A helical minibinder against a DUF4258 domain-containing protein

The starting design is an 87-residue minibinder that lays its first and third helices against a DUF4258 domain-containing protein from unclassified Candidatus Micrarchaeota. All structures and effects described here are computational predictions, and no binding has been measured.

Target sequence: MSVELTNFVKILKSKERKIAYTKHAPKRAETRSMSLGIFESDIKNETPVAVVEQKCESLGERKFDVYYRQASGLYHRYVIVLNETIRLITLMRISKDLQKNLVRKR

Starting binder sequence: NKIMFIIELIKELLEKKGFKGKSAAENVKIFLEIADEIVAAGSEGDPDGKFKKSEVLIHILWQAEDKIDEENPEEVEAVEELKKLIQ

Backbone model:
């Protein structure tokens, strides 16, 4: 388990935060056939499988790429900013074909 | 985690090559160059496995959409042209 993943989970559990959306996030969910409700359930109820912290130039904010595995076995990637809220910047699913090629094992 | 590596590499390459001050044609060329680099990186160590370039381009498109300046017509046009190429 990475230090970034452990730190992210600790930060989320340190206090209760409301979820907010940038103006683009609902548009991306619609055009990419993704559910904001699934994002909300993932962030509240699940543990990510991977976290990458990004550089964030805004004081008091931390920005993360977080990856959650879905019941289908596919991954969702969320870009979020944490401060007093959990702000979803954008989201994408990892395509089935790309995942198949990357996770193929004996 | 190879999935995270590929997606984060796309992000890194888009940030390095940038969009600002470039024509739509230049940006499309950059998207195609990034796709070739990702396909090569994703195929390393697996001579029988191949990434579909079209799937890589879809993820480049999604990340580019998230990064462009929507008030810059050259960047908007570059994304629209990439959508056509993926068809």
């Amino acid at each position: 388990m990475s230090v970034e993943l452990t730190n992210f989970v600790k930060i989320l559990k340190s206090k209760e935060r409301k979820i907010a959306y940038t103006k683009h996030a609902p548009k991306r969910a619609e055009t990419r056939s993704m559910s904001l409700g699934i994002f909300e359930s993932d962030i509240k109820n699940e543990t990510p499988v991977a976290v990458v912290e990004q550089k964030c130039e805004s004081l008091g904010e931390r920005k993360f790429d977080v990856y959650y595995r879905q019941a289908s076995g596919l991954y969702h990637r969320y870009v979020i900013v944490l401060n007093e809220t959990i702000r979803l910047i954008t989201l994408m699913r990892i395509s089935k074909d790309l995942q198949k090629n990357l996770v193929r094992k004996r | 985690n190879k999935i995270m590596f590929i997606i984060e590499l796309i992000k890194e390459l888009l940030e390095k090559k940038g969009f600002k001050g470039k024509s739509a044609a230049e940006n499309v060329k950059i998207f195609l160059e990034i796709a070739d680099e990702i396909v090569a990186a994703g195929s390393e160590g697996d001579p029988d496995g191949k990434f579909k370039k079209s799937e890589v381009l879809i993820h480049i498109l999604w990340q580019a959409e998230d990064k462009i300046d929507e008030e810059n017509p050259e960047e908007v046009e570059a994304v629209e042209e990439l959508k056509k190429l993926i068809q």

The binder's first helix lies on the target's strands. Ile3, Met4 and Ile7 pack against a surface that includes target Ala50, Val52, Tyr67, Tyr75 and Ile94, while Glu8 and Lys11 form salt bridges with target Arg77 and Asp65, respectively. On the third helix, Glu55, His59 and Trp62 follow the target from Asp97 back to Met92. Binder Glu65, Asp66 and the loop residue Glu70 face a target helix bearing Arg28 and Arg32.

Given the first swap, glutamate 8 to histidine, the candidate is expected to fall far short of the starting design in binding. Glu8 packs on target Val52, hydrogen-bonds to Tyr67 and pairs with Arg77, although it also lies near the like-charged Asp65. With histidine, the binder has no reliable placement on the target. A mostly neutral ring probably cannot stand in for the carboxylate beside Arg77.

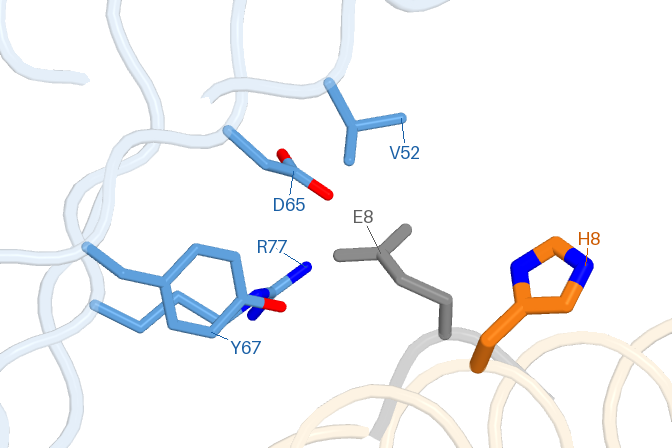
Glutamate 8 to histidine near target Val52, Asp65, Tyr67 and Arg77, with the old side chain in gray, the new one in orange and target residues in blue. These views use one predicted model apiece and draw its polar contacts as dashes; the text follows the consensus of the predictions, so the two can differ.

For glutamate 70 to histidine, the prediction is weaker binding. The salt bridge from this loop position to target Arg28 becomes a hydrogen bond, and binder Ile3 loses its packing on Ile94. Histidine still reaches the arginine, which suggests that the charge adds something beyond a polar contact.

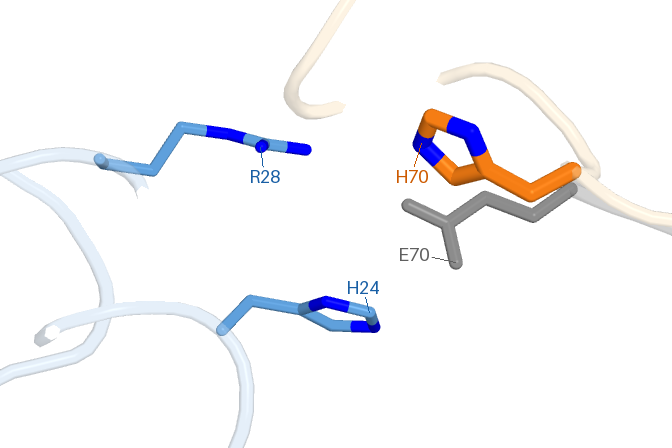
Glutamate 70 to histidine, with target His24 and Arg28.

Predicted binding after swapping phenylalanine 51 to alanine remains comparable. The loop phenylalanine rests on target Leu98 and Asn101, whereas alanine only grazes Asp97 and Leu98. Binder Ile3 and His59 also give up contacts with Ile94 and Ser95. The ring appears to be dispensable, but removing it brings no gain, and the starting design is kept.

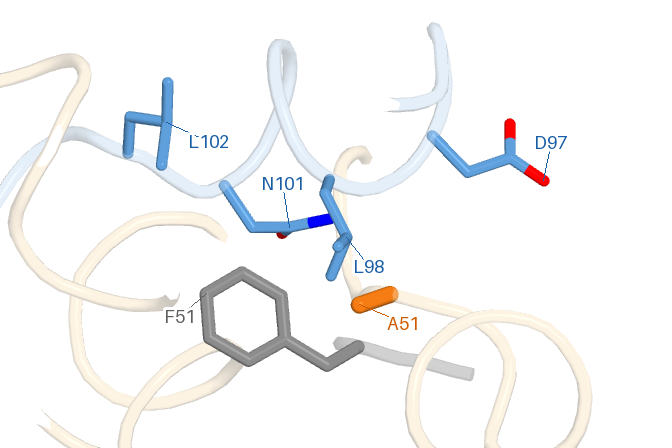
Phenylalanine 51 to alanine, with target Asp97, Leu98, Asn101 and Leu102.

The tryptophan 62 to tyrosine candidate shows essentially unchanged binding in the model. Tyrosine keeps the main-chain hydrogen bond to target Arg32 and the packing on Arg32 and Met92, but not the contact with Arg93. The first helix trades some contacts, with Phe5 now meeting target Ala50 and Val52. A smaller aromatic ring seems sufficient here, though tryptophan is retained.

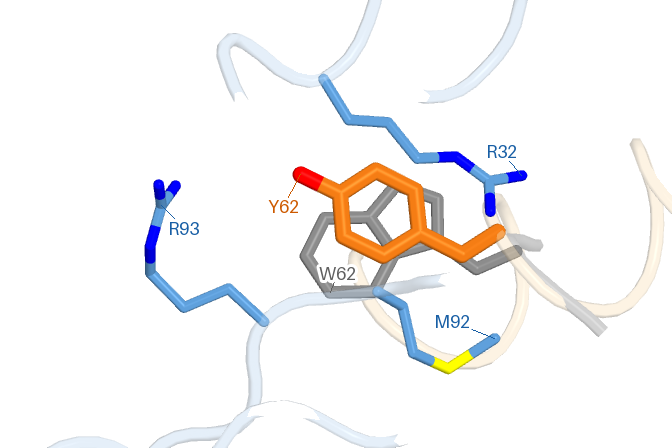
Tryptophan 62 to tyrosine, with target Arg32, Met92 and Arg93.

With aspartate 66 to glutamate, the binder is expected to be far weaker than the starting design. Asp66 forms salt bridges with target Arg28 and Arg32 and both packs on and hydrogen-bonds to Thr90. The glutamate candidate cannot be positioned with confidence. Since the charge is the same, the likely fault is the extra methylene, which would carry the carboxylate beyond its partners.

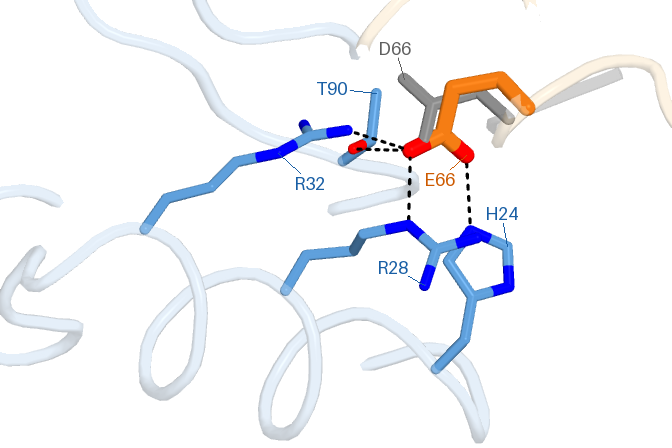
Aspartate 66 to glutamate, with target His24, Arg28, Arg32 and Thr90.

For methionine 4 to isoleucine, the model points to stronger binding. Methionine touches target Ala50, Val52 and Tyr67. Isoleucine keeps Ala50 and Tyr67 but lets go of Val52, and binder His59 no longer packs on Ser95. These losses do not explain the gain, though a compact, less flexible hydrophobic side chain may settle more readily on the strands. This candidate becomes the best design so far, and Ile4 is carried forward.

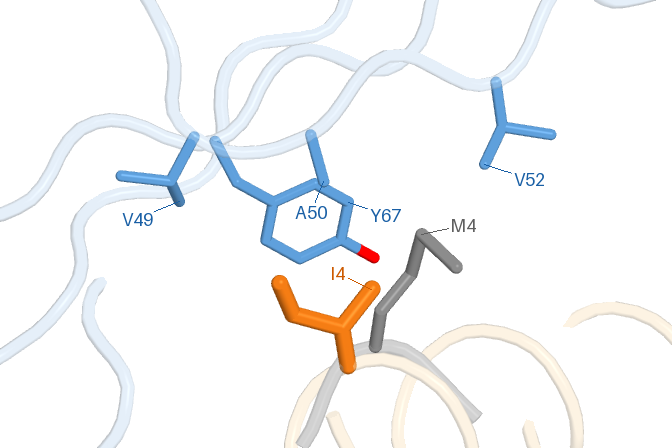
Methionine 4 to isoleucine, with target Val49, Ala50, Val52 and Tyr67.

Computed binding after swapping tryptophan 62 to aspartate deteriorates sharply. The indole lies against target Arg32, Met92 and Arg93, and with aspartate no dependable binding mode emerges. An acid might seem a good match for the arginines, but the tolerance of tyrosine suggests that this site needs a broad ring to cover the methionine and the arginine's aliphatic stem.

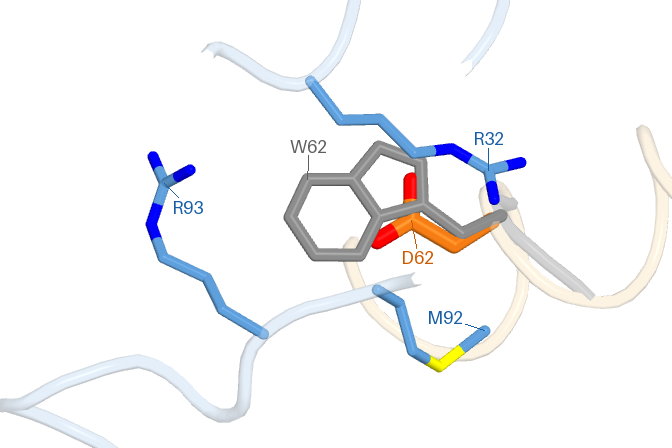
Tryptophan 62 to aspartate, overlaid on the earlier design's pose, with target Arg32, Met92 and Arg93.

The aspartate 66 to glutamate swap, now made alongside Ile4, shows greatly reduced predicted binding. The binder shifts on the target, and glutamate retains only the packing on Thr90, losing the hydrogen bond there and the salt bridges to Arg28 and Arg32. The result in both backgrounds implies that side-chain length matters here even when charge is conserved.

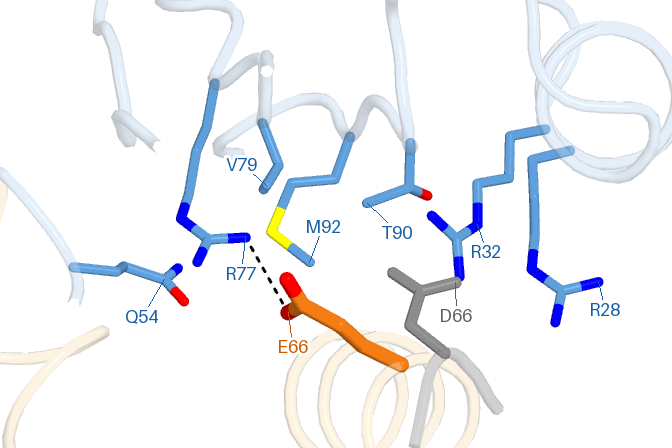
Aspartate 66 to glutamate in the Ile4 background, with target residues including Arg28, Arg32, Thr90 and Met92.

Given glutamate 8 to phenylalanine, the candidate is expected to trail the best design so far by a wide margin. The ring packs on target Val52 but replaces neither the hydrogen bond to Tyr67 nor the salt bridge to Arg77. The binder moves, and although its Asn1 now touches target Tyr75, Ile7 leaves Arg77 and Lys11 parts from Asp65. As with histidine, losing the carboxylate seems to outweigh any relief from repulsion by Asp65.

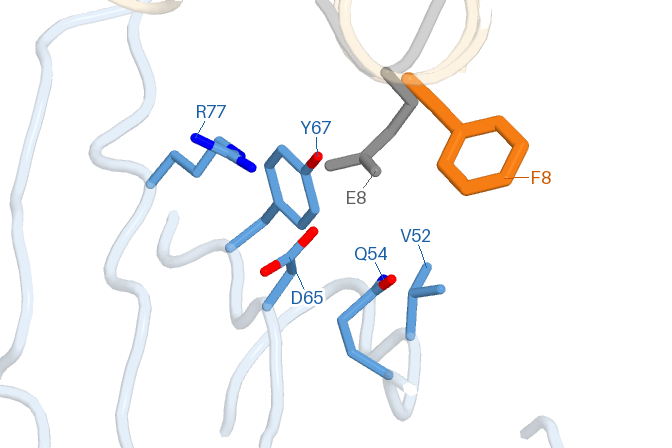
Glutamate 8 to phenylalanine, with target Val52, Gln54, Asp65, Tyr67 and Arg77.

The forecast for histidine 59 to leucine is much weaker binding. In the best design so far, His59 packs on target Ile94, whereas leucine makes only glancing contact with Met92 and Leu98. In the displaced binder, Glu70 finds target Lys27, but Ile3 loses Tyr75 and Gln63 loses Met92. The flat, polar imidazole, which hydrogen-bonds to the target backbone in the starting design, may suit this strand edge better than a branched hydrocarbon does.

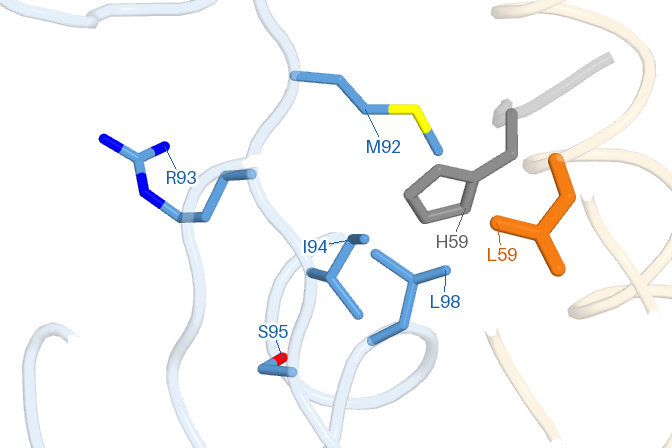
Histidine 59 to leucine, with target Met92, Arg93, Ile94, Ser95 and Leu98.

Modelled binding after swapping glutamate 65 to threonine drops steeply. Glu65 pairs with target Arg32 through its side chain and hydrogen-bonds to Arg28 through its backbone. Threonine leaves the placement of the binder uncertain, plausibly because it is short and uncharged and cannot maintain the salt bridge.

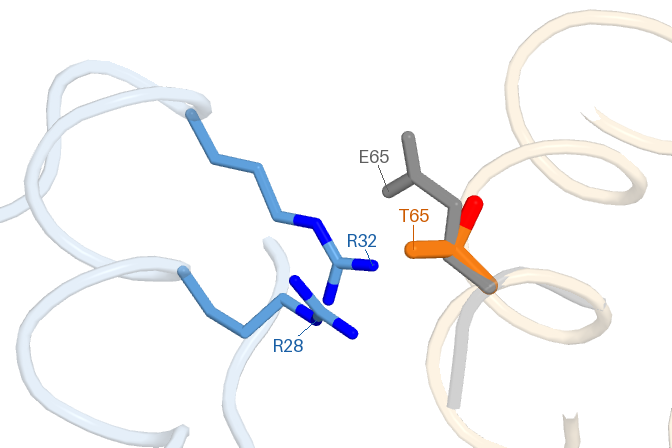
Glutamate 65 to threonine, overlaid on the earlier design's pose, with target Arg28 and Arg32.

The glutamate 55 to leucine candidate shows far poorer binding in the prediction. Glu55 packs on target Asp97 and Leu98, close to the negative charge of the former. Leucine would remove that repulsion, yet it yields no trustworthy complex. The packing contacts alone do not account for this, and the site may need a polar group beside the target's loop.

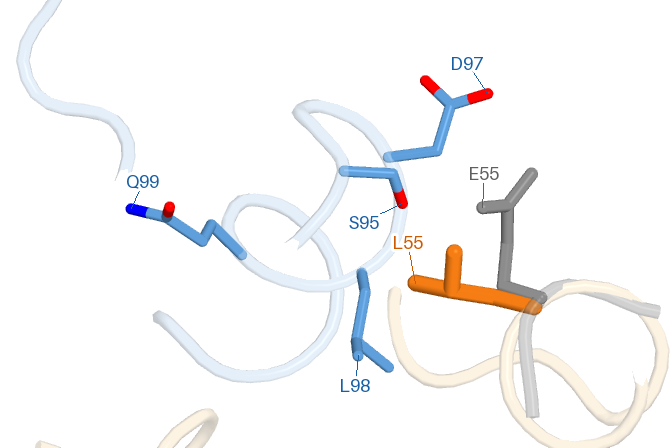
Glutamate 55 to leucine, overlaid on the earlier design's pose, with target Ser95, Asp97, Leu98 and Gln99.

With glutamate 65 to leucine, binding is expected to fall well below that of the best design so far. No convincing arrangement replaces the one in which Glu65 engages target Arg28 and Arg32. Leucine is longer than threonine and favors helices, so the missing charge is the likelier cause in both cases.

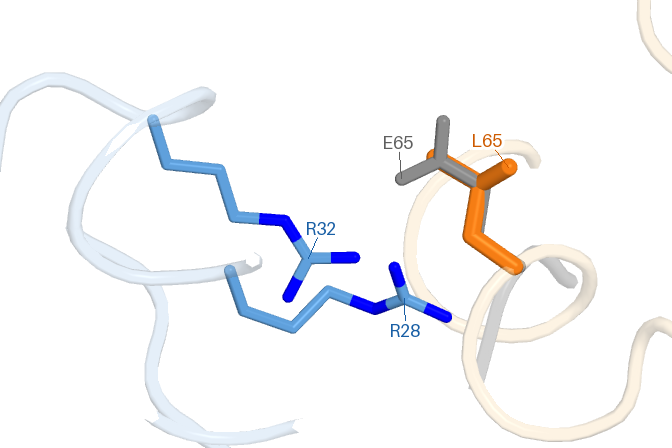
Glutamate 65 to leucine, overlaid on the earlier design's pose, with target Arg28 and Arg32.

For glutamate 65 to valine, the computed result is much weaker binding. Valine offers nothing to pair with target Arg32, and the model again cannot seat the binder with confidence. Every neutral replacement tried here, polar or hydrophobic, fares alike, consistent with a need for an acid.

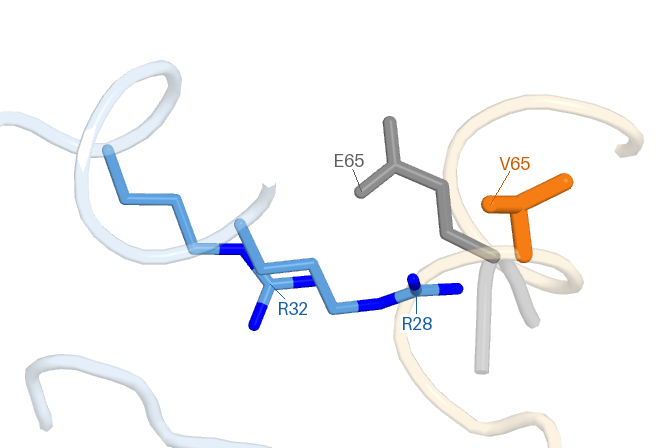
Glutamate 65 to valine, with target Arg28 and Arg32.

Predicted binding after swapping leucine 61 to tyrosine improves. Neither side chain makes a persistent contact with the target. One helical turn away, however, binder Glu65 gains packing and a salt bridge with target Arg28. The benefit is therefore probably indirect, perhaps a small adjustment in how the third helix presents its acids. This candidate, carrying Ile4 and Tyr61, becomes the best design so far.

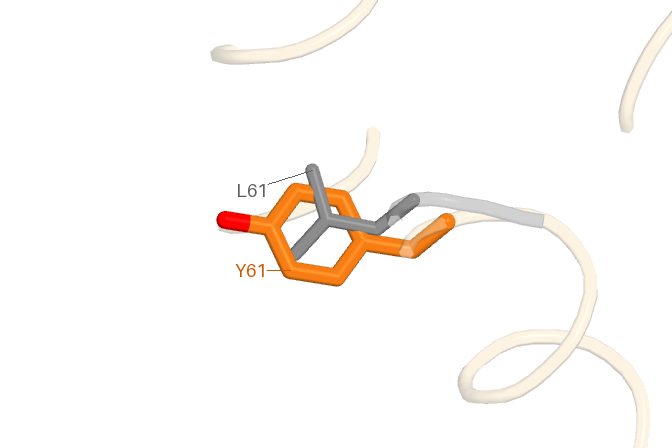
Leucine 61 to tyrosine, with no target residue near enough to be drawn.

The glutamate 55 to aspartate candidate shows about the same modelled binding. In this background, Glu55 packs on target Asp97 and Leu98 and hydrogen-bonds to the Leu98 backbone. Aspartate keeps the Leu98 contacts, withdraws from Asp97 and adds a hydrogen bond to the backbone of Gln99, a residue that binder Ser54 now also engages. Set beside the leucine result, this suggests that a group able to accept backbone hydrogen bonds matters more than length. Glu55 is retained.

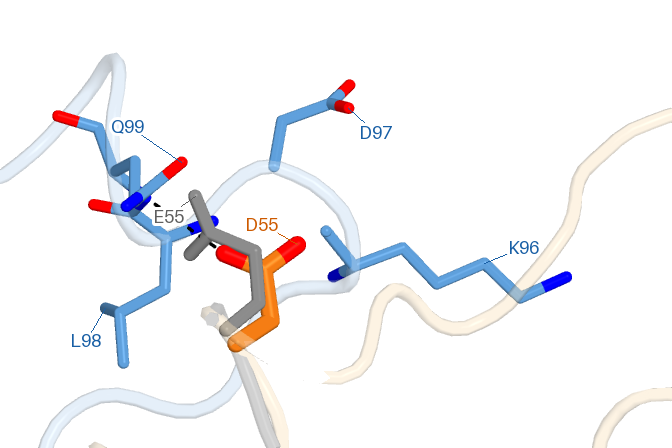
Glutamate 55 to aspartate, with target Lys96, Asp97, Leu98 and Gln99.

The best design overall combines methionine 4 to isoleucine with leucine 61 to tyrosine. It is predicted to bind far better than the starting design, and its interface is modelled with confidence.

Final binder sequence: NKIIFIIELIKELLEKKGFKGKSAAENVKIFLEIADEIVAAGSEGDPDGKFKKSEVLIHIYWQAEDKIDEENPEEVEAVEELKKLIQ

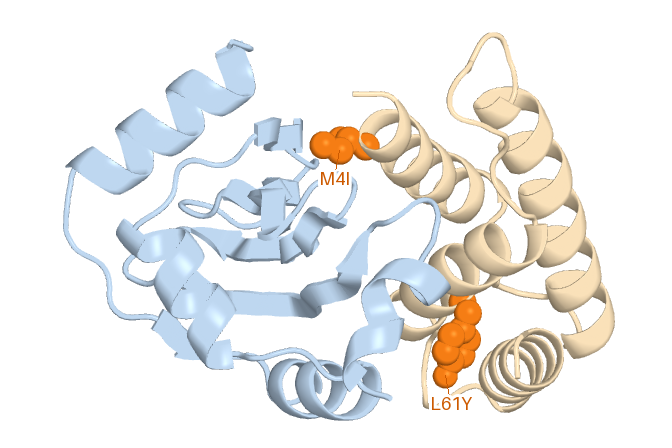
The final complex, with the target in pale blue, the binder in pale orange and the side chains that differ from the start as orange spheres.

The predictions favor a binder that meets the target's arginines with well-placed acids: Glu8 for Arg77 and neighboring Tyr67, Glu65 and Asp66 for Arg28 and Arg32, and, less critically, Glu70 for Arg28. They also favor isoleucine at binder position 4 over target Ala50 and Tyr67, histidine at 59 beside Ile94, tryptophan or tyrosine at 62 over Arg32 and Met92, and either acid at 55 near the Leu98 backbone. Tyrosine at 61 appears to help from outside the interface, while the ring at 51 seems optional. The changes to avoid, by these predictions, are neutral replacements for the acids, a longer side chain at 66, leucine at 59 and a small acid in place of the ring at 62.